# Minibinder mutations against a fungal effector protein

The target is an effector protein from Agaricomycetes incertae sedis.

Target sequence: MFSLTSSQAKSEMPPKSKSNPQELVKAFVNIAPAATYTFDGDRDSDSAQLCRRERGKPEQCIQVSMQAKKLFETMQNMGYFCQLPFDPSQTHMECTRISK

Starting binder: MSEEERERLILGLILGELMARMFVAVEEGKIDEKLLKKIKKKIKENLEMMFPEDMYDLIEELIEEVFGKVDEFLKKVKKIRKENQ

The two are predicted to dock like this:
Amino acid sequence: MFSLTSSQAKSEMPPKSKSNPQELVKAFVNIAPAATYTFDGDRDSDSAQLCRRERGKPEQCIQVSMQAKKLFETMQNMGYFCQLPFDPSQTHMECTRISK
Amino acid sequence: MSEEERERLILGLILGELMARMFVAVEEGKIDEKLLKKIKKKIKENLEMMFPEDMYDLIEELIEEVFGKVDEFLKKVKKIRKENQ
Repeated sequence: MFSLTSSQAKSEMPPKSKSNPQELVKAFVNIAPAATYTFDGDRDSDSAQLCRRERGKPEQCIQVSMQAKKLFETMQNMGYFCQLPFDPSQTHMECTRISK
Repeated sequence: MSEEERERLILGLILGELMARMFVAVEEGKIDEKLLKKIKKKIKENLEMMFPEDMYDLIEELIEEVFGKVDEFLKKVKKIRKENQ
């Protein structure tokens, strides 16, 4: 759902006018639900980067206005299992959809 | 097995696997001291997302143990490589 709730365009950031970051995440993952998703964000930051990884396609990323812990919970609520990356030199989380 | 006991077992398995993979990555030259410090901080934060707050002290204790061992191994590998130059 796209929601432009304010005629006060300067206060609502019209180019990124989705005031519900959970809906932004949902829309992003619904484009390719079977893809692997990664996210990274510092504990103290109020934003995190969420990326879609598909075989044979360039990685696509969005910036989401939520803390990494909230993004973790959001991905879990959509049926994704998030774990540490297989490559131990990486600092992101890797999320895949749970079968069944 | 209680939920707490299950979470402790899962944490131990995650960290055991991490340590093994980190030894391999260090031996392959993929991790230096600066990167190890960054990884340590981020892994602690990421595990804290996966587990309830009453596990945080255990997470820190185990992280210090695992990364202490990885750091010792990194120093050993660097010494061997220096001697082989």

All structures and effects on binding described here are computed predictions, not measurements.

## 1. L18I, E45D, E48I

As a result of L18I, E45D and E48I, predicted affinity falls sharply. In the parent sequence, E45 and E48 lie against target R43, with E48 forming a salt bridge, while L18 grazes target P88. The mutant has no reliable placement on the target. Isoleucine cannot pair with arginine's charge, which may contribute to the loss.

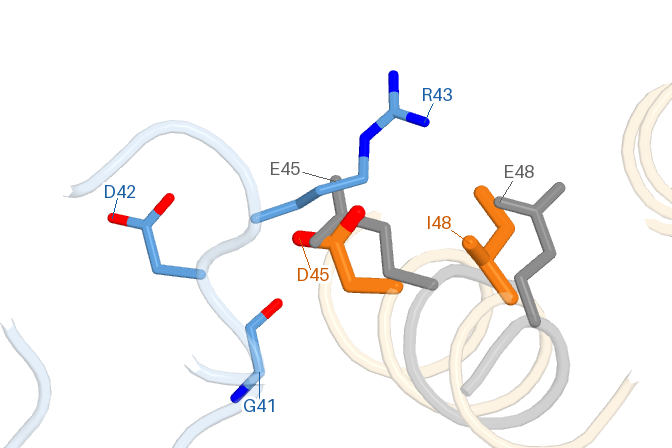
Binder mutations E45D and E48I, with old side chains in gray and new ones in orange, beside target G41, D42 and R43 in blue. Only one of the repeated predictions is pictured each time, with dashes for its possible hydrogen bonds; the description keeps to bonds found in a majority of the models.

## 2. I31V, L35Q, M50R

My guess from the prediction is that I31V, L35Q and M50R greatly weaken binding. Binder M50 normally rests on target F72 and M93, while I31 and, marginally, L35 touch target S89. No dependable binding mode emerges for the mutant. A charged arginine against two hydrophobic side chains is a plausible cause, though it is not tested alone.

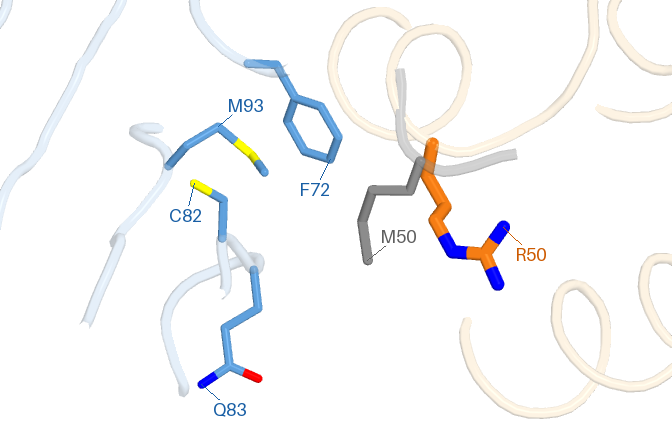
Binder M50R with target F72, C82, Q83 and M93.

## 3. I39T, K42E, K44T

In this model, I39T, K42E and K44T appear to leave the binder far worse at binding, with an uncertain position on the target. In the parent sequence, K42 forms a salt bridge with target D40, hydrogen-bonds to the G41 backbone and lies along T91. Glutamate would probably turn attraction to D40 into repulsion. Binder I39 ordinarily touches target S89, whereas K44 has no lasting partner.

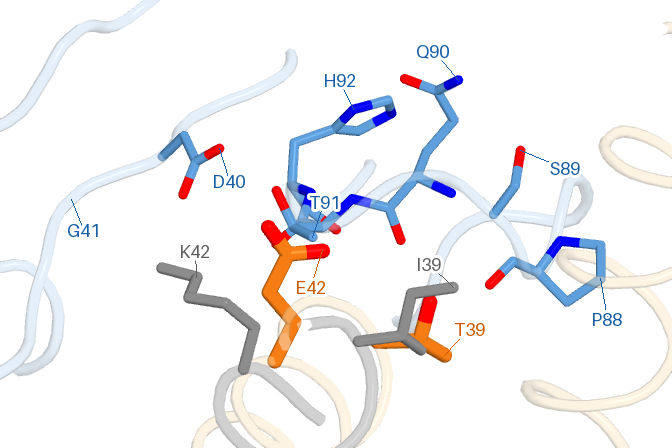
Binder K42E and I39T, overlaid on the parent sequence's pose, near target D40, G41, S89 and T91.

## 4. R21W, N46V, E48Q

If the binder takes on R21W, N46V and E48Q, its engagement with the target is expected to be severely impaired. The original residues each make a polar link: R21 to the backbone of target F86, N46 to that of target T91, and E48 to the charge of target R43. The mutant cannot be placed reliably, perhaps because all of these links are disturbed together.

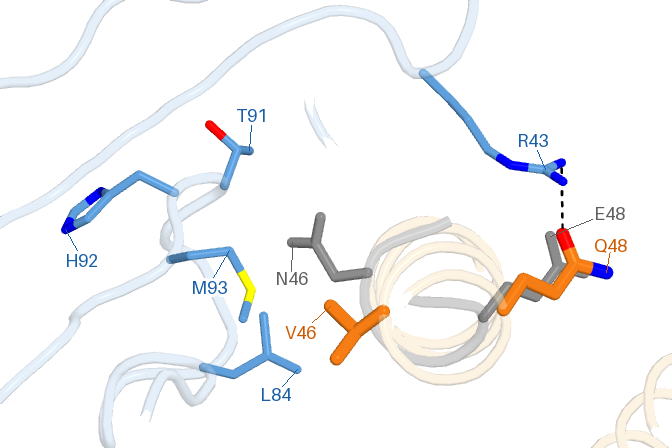
Binder N46V and E48Q with target R43, L84, T91 and M93.

## 5. I39N, K42S, K44Q

Carrying I39N, K42S and K44Q, the modeled complex appears much less stable than with the parent sequence. Binder S42 still touches target T91 but loses D40 and G41, and Q44 stays unengaged. Binder I31 and I43 also leave target S89 and L84. New hydrogen bonds, including one from N39 to the backbone of target S89, seem not to make up for the lost salt bridge and packing.

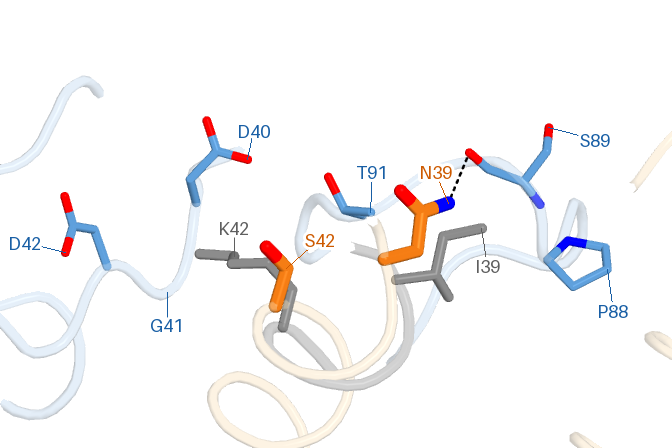
Binder I39N and K42S near target D40, G41, S89 and T91.

## 6. K41R, I63V, Q85N

When K41R, I63V and Q85N are modeled, the complex is stabilized, and this mutant becomes the parent sequence. Binder K41, on helix 2, has no consistent partner, but R41 forms a salt bridge with target D42. Arginine's longer reach and broad charged group may suit this acidic loop. Binder V63 and N85 make no lasting target contact, although indirect contributions remain possible.

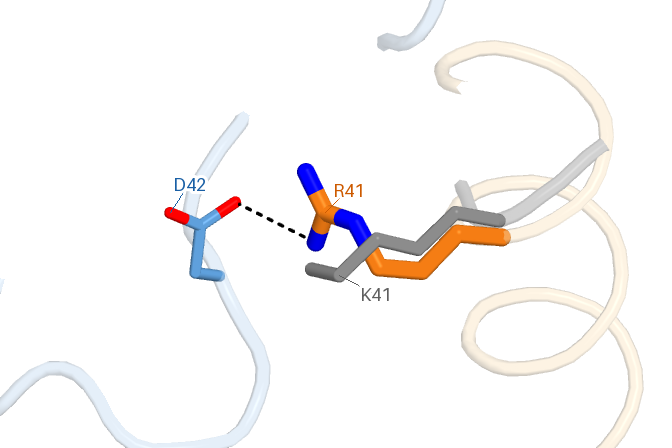
Binder K41R beside target D42.

## 7. R21K, R41K, I43Y

As a result of R21K, R41K and I43Y, computed affinity drops steeply, and the bound arrangement becomes uncertain. The reversion removes the arginine that pairs with target D42. Lysine may also fail to reproduce the fit of binder R21 against target F86 and P88, and tyrosine may be too bulky where I43 meets target L84.

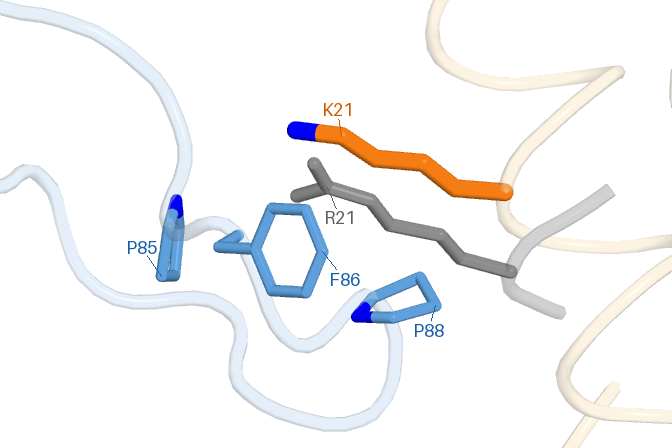
Binder R21K with target P85, F86 and P88.

## 8. L9M, M19K, K30R

My reading of the prediction is that L9M, M19K and K30R strengthen binding, and all are carried forward. In the loop after binder helix 1, R30 gains a salt bridge with target D87 that K30 does not make. Arginine again seems to engage an acid more readily than lysine. Binder positions 9 and 19 have no persistent target contact before or after, so their share is unknown.

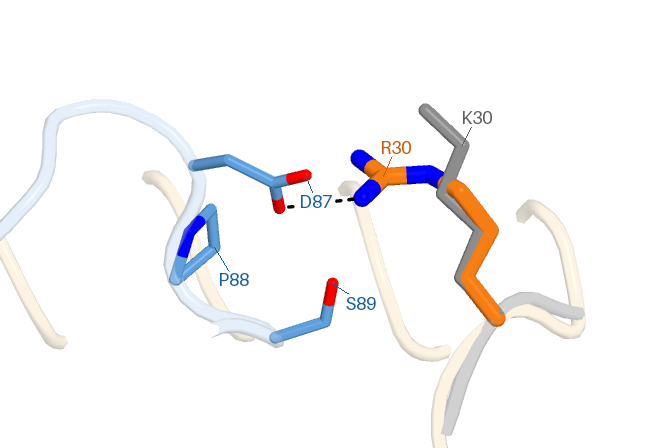
Binder K30R near target D87, P88 and S89.

## 9. R21V, K42T, L47Y

In this model, R21V, K42T and L47Y appear to make binding much poorer, and no trustworthy pose results. Valine is probably too short to replace R21 along target F86 and P88. Threonine lacks the charge with which K42 now engages both target D40 and D42. Tyrosine may also crowd the spot where binder L47 meets target L84.

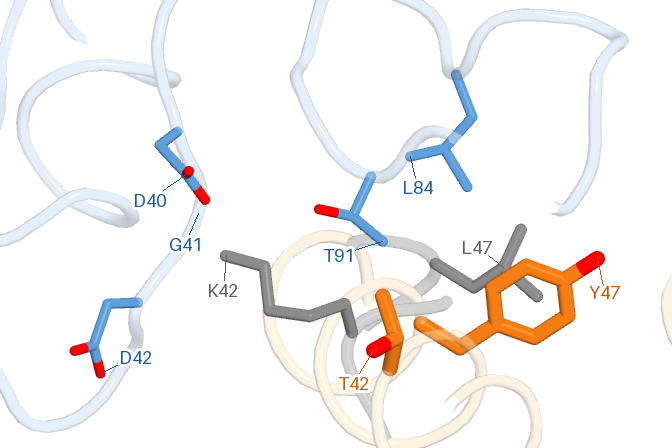
Binder K42T and L47Y with target D40, D42, L84 and T91.

## 10. R30K, K42R, E45A

If the binder takes on R30K, K42R and E45A, its predicted engagement suffers badly. The mutant's contacts cannot be read with confidence. In the parent sequence, R30 pairs with target D87, and E45 rests on target R43 and hydrogen-bonds to its backbone. Losing these may outweigh any relief of repulsion between E45 and target D42. K42R preserves the charge but changes its geometry.

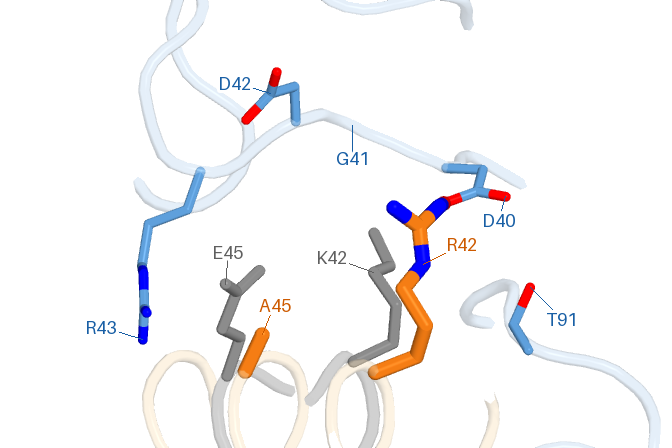
Binder K42R and E45A near target D40, D42, R43 and T91.

## 11. R30M, R41Q, E45Q

With R30M, R41Q and E45Q, the computed complex appears far less stable than that of the parent sequence. Binder M30 only brushes target D87, and Q41 has no salt bridge to target D42, which also loses its pairing with binder K42. Binder Q45 stays against target R43 without the backbone hydrogen bond. The missing charge pairs are the likeliest explanation.

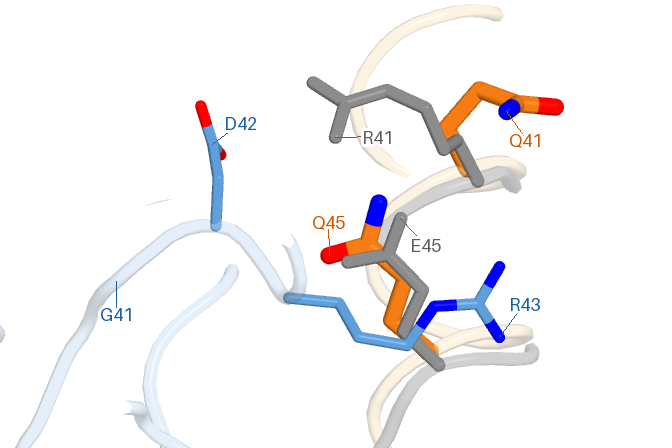
Binder E45Q and R41Q with target G41, D42 and R43.

## 12. R30N, I39M, M49L

When R30N, I39M and M49L are modeled, the complex is strongly destabilized. Binder L49 keeps target F39, A68, K69 and F72 but misses M93, and N30 gives up the salt bridge to target D87. Although M39 adds contact with target P88, binder I31, K38 and I43 lose their packing. The lost charge pair and leucine's shorter reach could both matter.

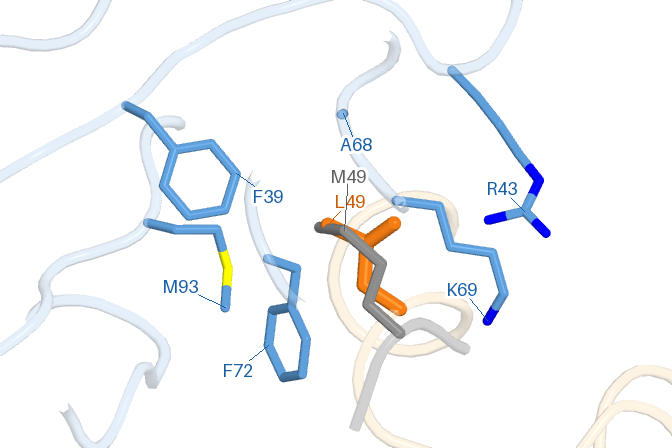
Binder M49L among target F39, A68, K69, F72 and M93.

## 13. I10R, V26I, I43T

As a result of I10R, V26I and I43T, predicted affinity increases, making this mutant the parent sequence. The smaller T43 only skims target L84, while binder N46 now packs against that leucine. Binder R10 lightly touches target F81, I26 stays off the interface, and K42 loses its salt bridge to target D42. These contacts do not clearly explain the gain.

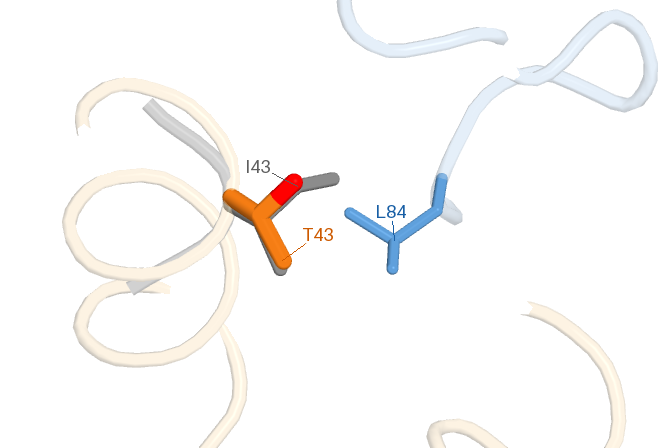
Binder I43T beside target L84.

## 14. I39V, K42F, E45Q

My guess, based on the modeling, is that I39V, K42F and E45Q weaken binding. Binder F42 lies against target D42 and T91 but cannot make lysine's salt bridge to D40 or its hydrogen bond to G41. That seems the main cost, since V39 retains target S89 and Q45 hydrogen-bonds to the backbones of target G41 and R43.

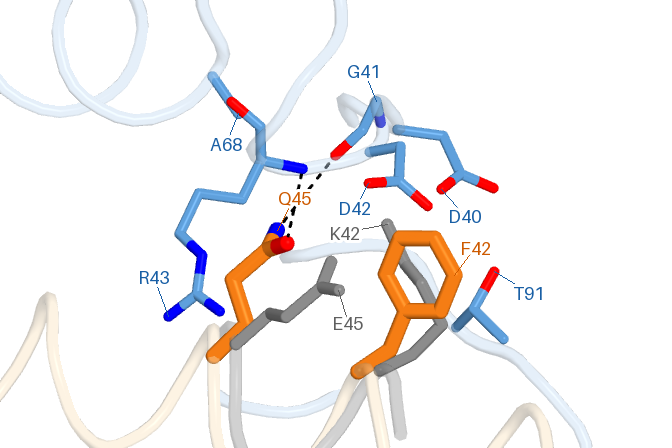
Binder K42F and E45Q with target D40, G41, D42, R43 and T91.

## 15. R21Y, I39T, M49Y

In this model, R21Y, I39T and M49Y appear to leave the binder much worse at binding. Binder Y49 touches target A68, K69 and F72 but loses F39 and M93, suggesting that a rigid ring fits this pocket less well than flexible methionine. Binder Y21 retains target F86 and P88, whereas T39 leaves target S89. The hydrogen bond from E45 to target R43 also disappears.

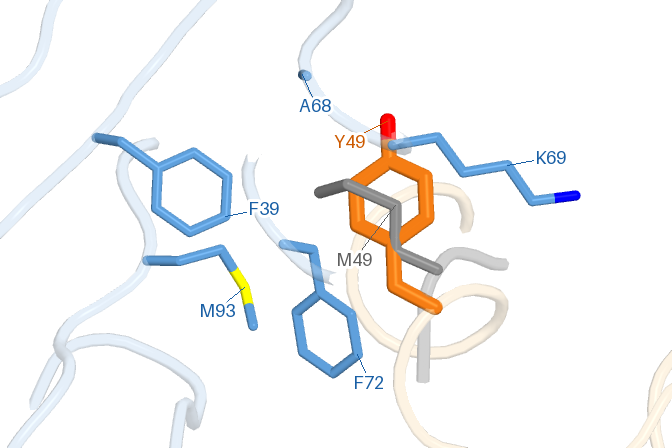
Binder M49Y among target F39, A68, K69, F72 and M93.

## 16. R10A, M22V, M49F

If the binder takes on R10A, M22V and M49F, its engagement is predicted to be impaired. Binder F49 keeps most of the pocket, including target M93, but misses target F39 as leucine and tyrosine do. Hydrophobicity alone may therefore be insufficient here. On binder helix 1, V22 stays on target P88 while L18 leaves it, and A10 loses the light contact with target F81.

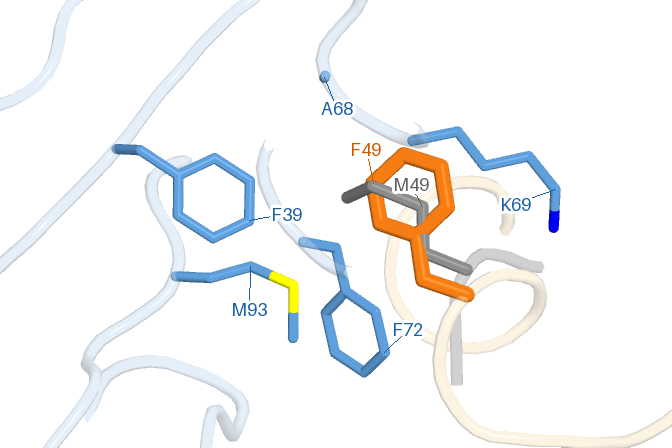
Binder M49F with target F39, A68, K69, F72 and M93.

## 17. E28Q, E33K, E45Q

Carrying E28Q, E33K and E45Q, the modeled complex appears about as stable as before, and the parent sequence is kept. Binder Q45 preserves both the packing on target R43 and the hydrogen bond to its backbone, while removing a negative charge near target D42. Binder positions 28 and 33 have no regular target contact, so the charge at 45 seems dispensable.

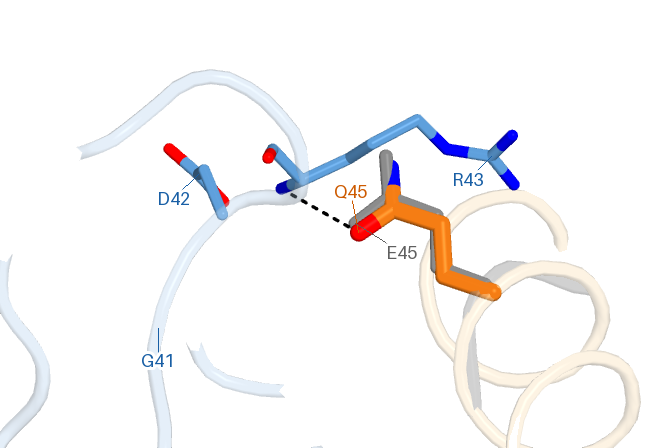
Binder E45Q near target G41, D42 and R43.

## 18. E4K, R10E, M22R

When E4K, R10E and M22R are modeled, the complex is greatly destabilized. Binder M22 sits on the nonpolar ring of target P88, which R22 hardly contacts, plausibly because a charged group suits that surface poorly. Binder E10 loses the faint contact with target F81, and K4 stays unengaged. These modest changes only partly account for so large a drop.

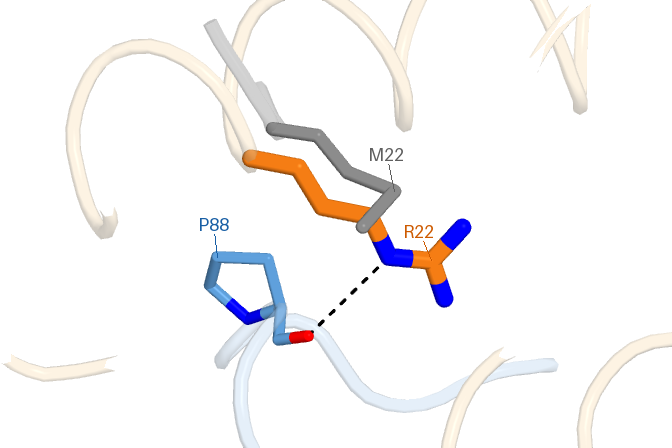
Binder M22R beside target P88.

## 19. I14R, I31T, K42R

As a result of I14R, I31T and K42R, predicted affinity decreases sharply. Binder R14 gives up isoleucine's packing on target L84 for a glancing contact with F81, and T31 leaves target S89. Binder R42 keeps the links to target D40 and G41 and adds a hydrogen bond to the T91 backbone. Lost nonpolar packing thus seems the likelier cause, although binder E45 also loses its hydrogen bond to target R43.

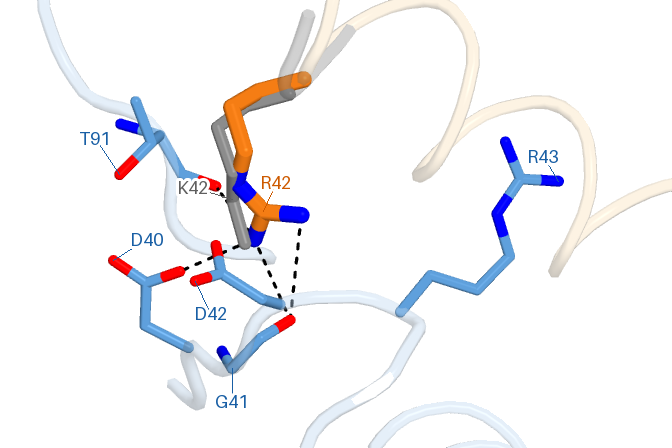
Binder K42R with target D40, G41, D42, R43 and T91.

## Final design and target preferences

The best design is mutant 13, which combines L9M, I10R, M19K, V26I, K30R, K41R, I43T, I63V and Q85N. It is predicted to bind far better than the starting binder, and its interface is modeled with confidence.

Final binder: MSEEERERMRLGLILGELKARMFVAIEEGRIDEKLLKKIKRKTKENLEMMFPEDMYDLIEELVEEVFGKVDEFLKKVKKIRKENN

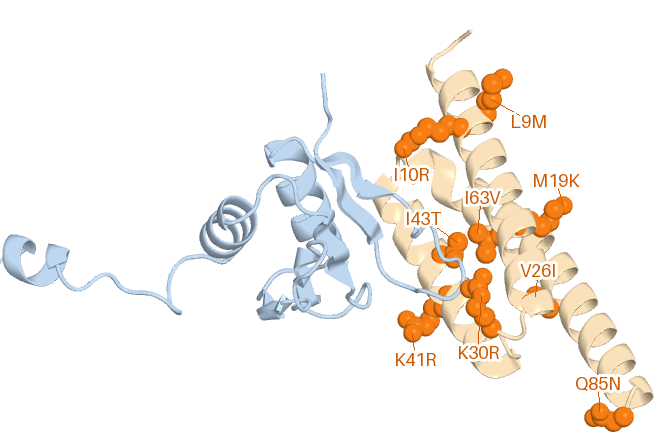
The whole final complex, with the target in pale blue, the binder in pale orange and side chains that differ from the start as orange spheres.

Because the mutations come in groups, preferences at single positions are inferences. The predictions favor a hydrophobic anchor on binder helix 2, with M49 among target F39, A68, K69, F72 and M93, and binder M50 and L47 extending the patch to target L84. They also favor nonpolar side chains along the target loop from L84 to S89: binder I14 on L84, L18 and M22 on P88, and I31 and I39 on S89. The long side chain of binder R21 covers target F86 and P88.

Around this packing, the predictions favor positive charges facing the target's aspartates, with binder R30 on D87, R41 on D42 and K42 on D40. Arginine makes salt bridges at binder positions 30 and 41 where lysine does not. Binder N46 supplies a hydrogen bond to the backbone of target T91, and E48 pairs with target R43. Binder position 45 appears to accept either glutamate or glutamine.

The predictions disfavor designs that put leucine or an aromatic ring at binder position 49, arginine at the nonpolar positions 14, 22 or 50, or small polar residues at 31 or 39. They likewise argue against removing the positive charge at binder positions 30, 41 or 42.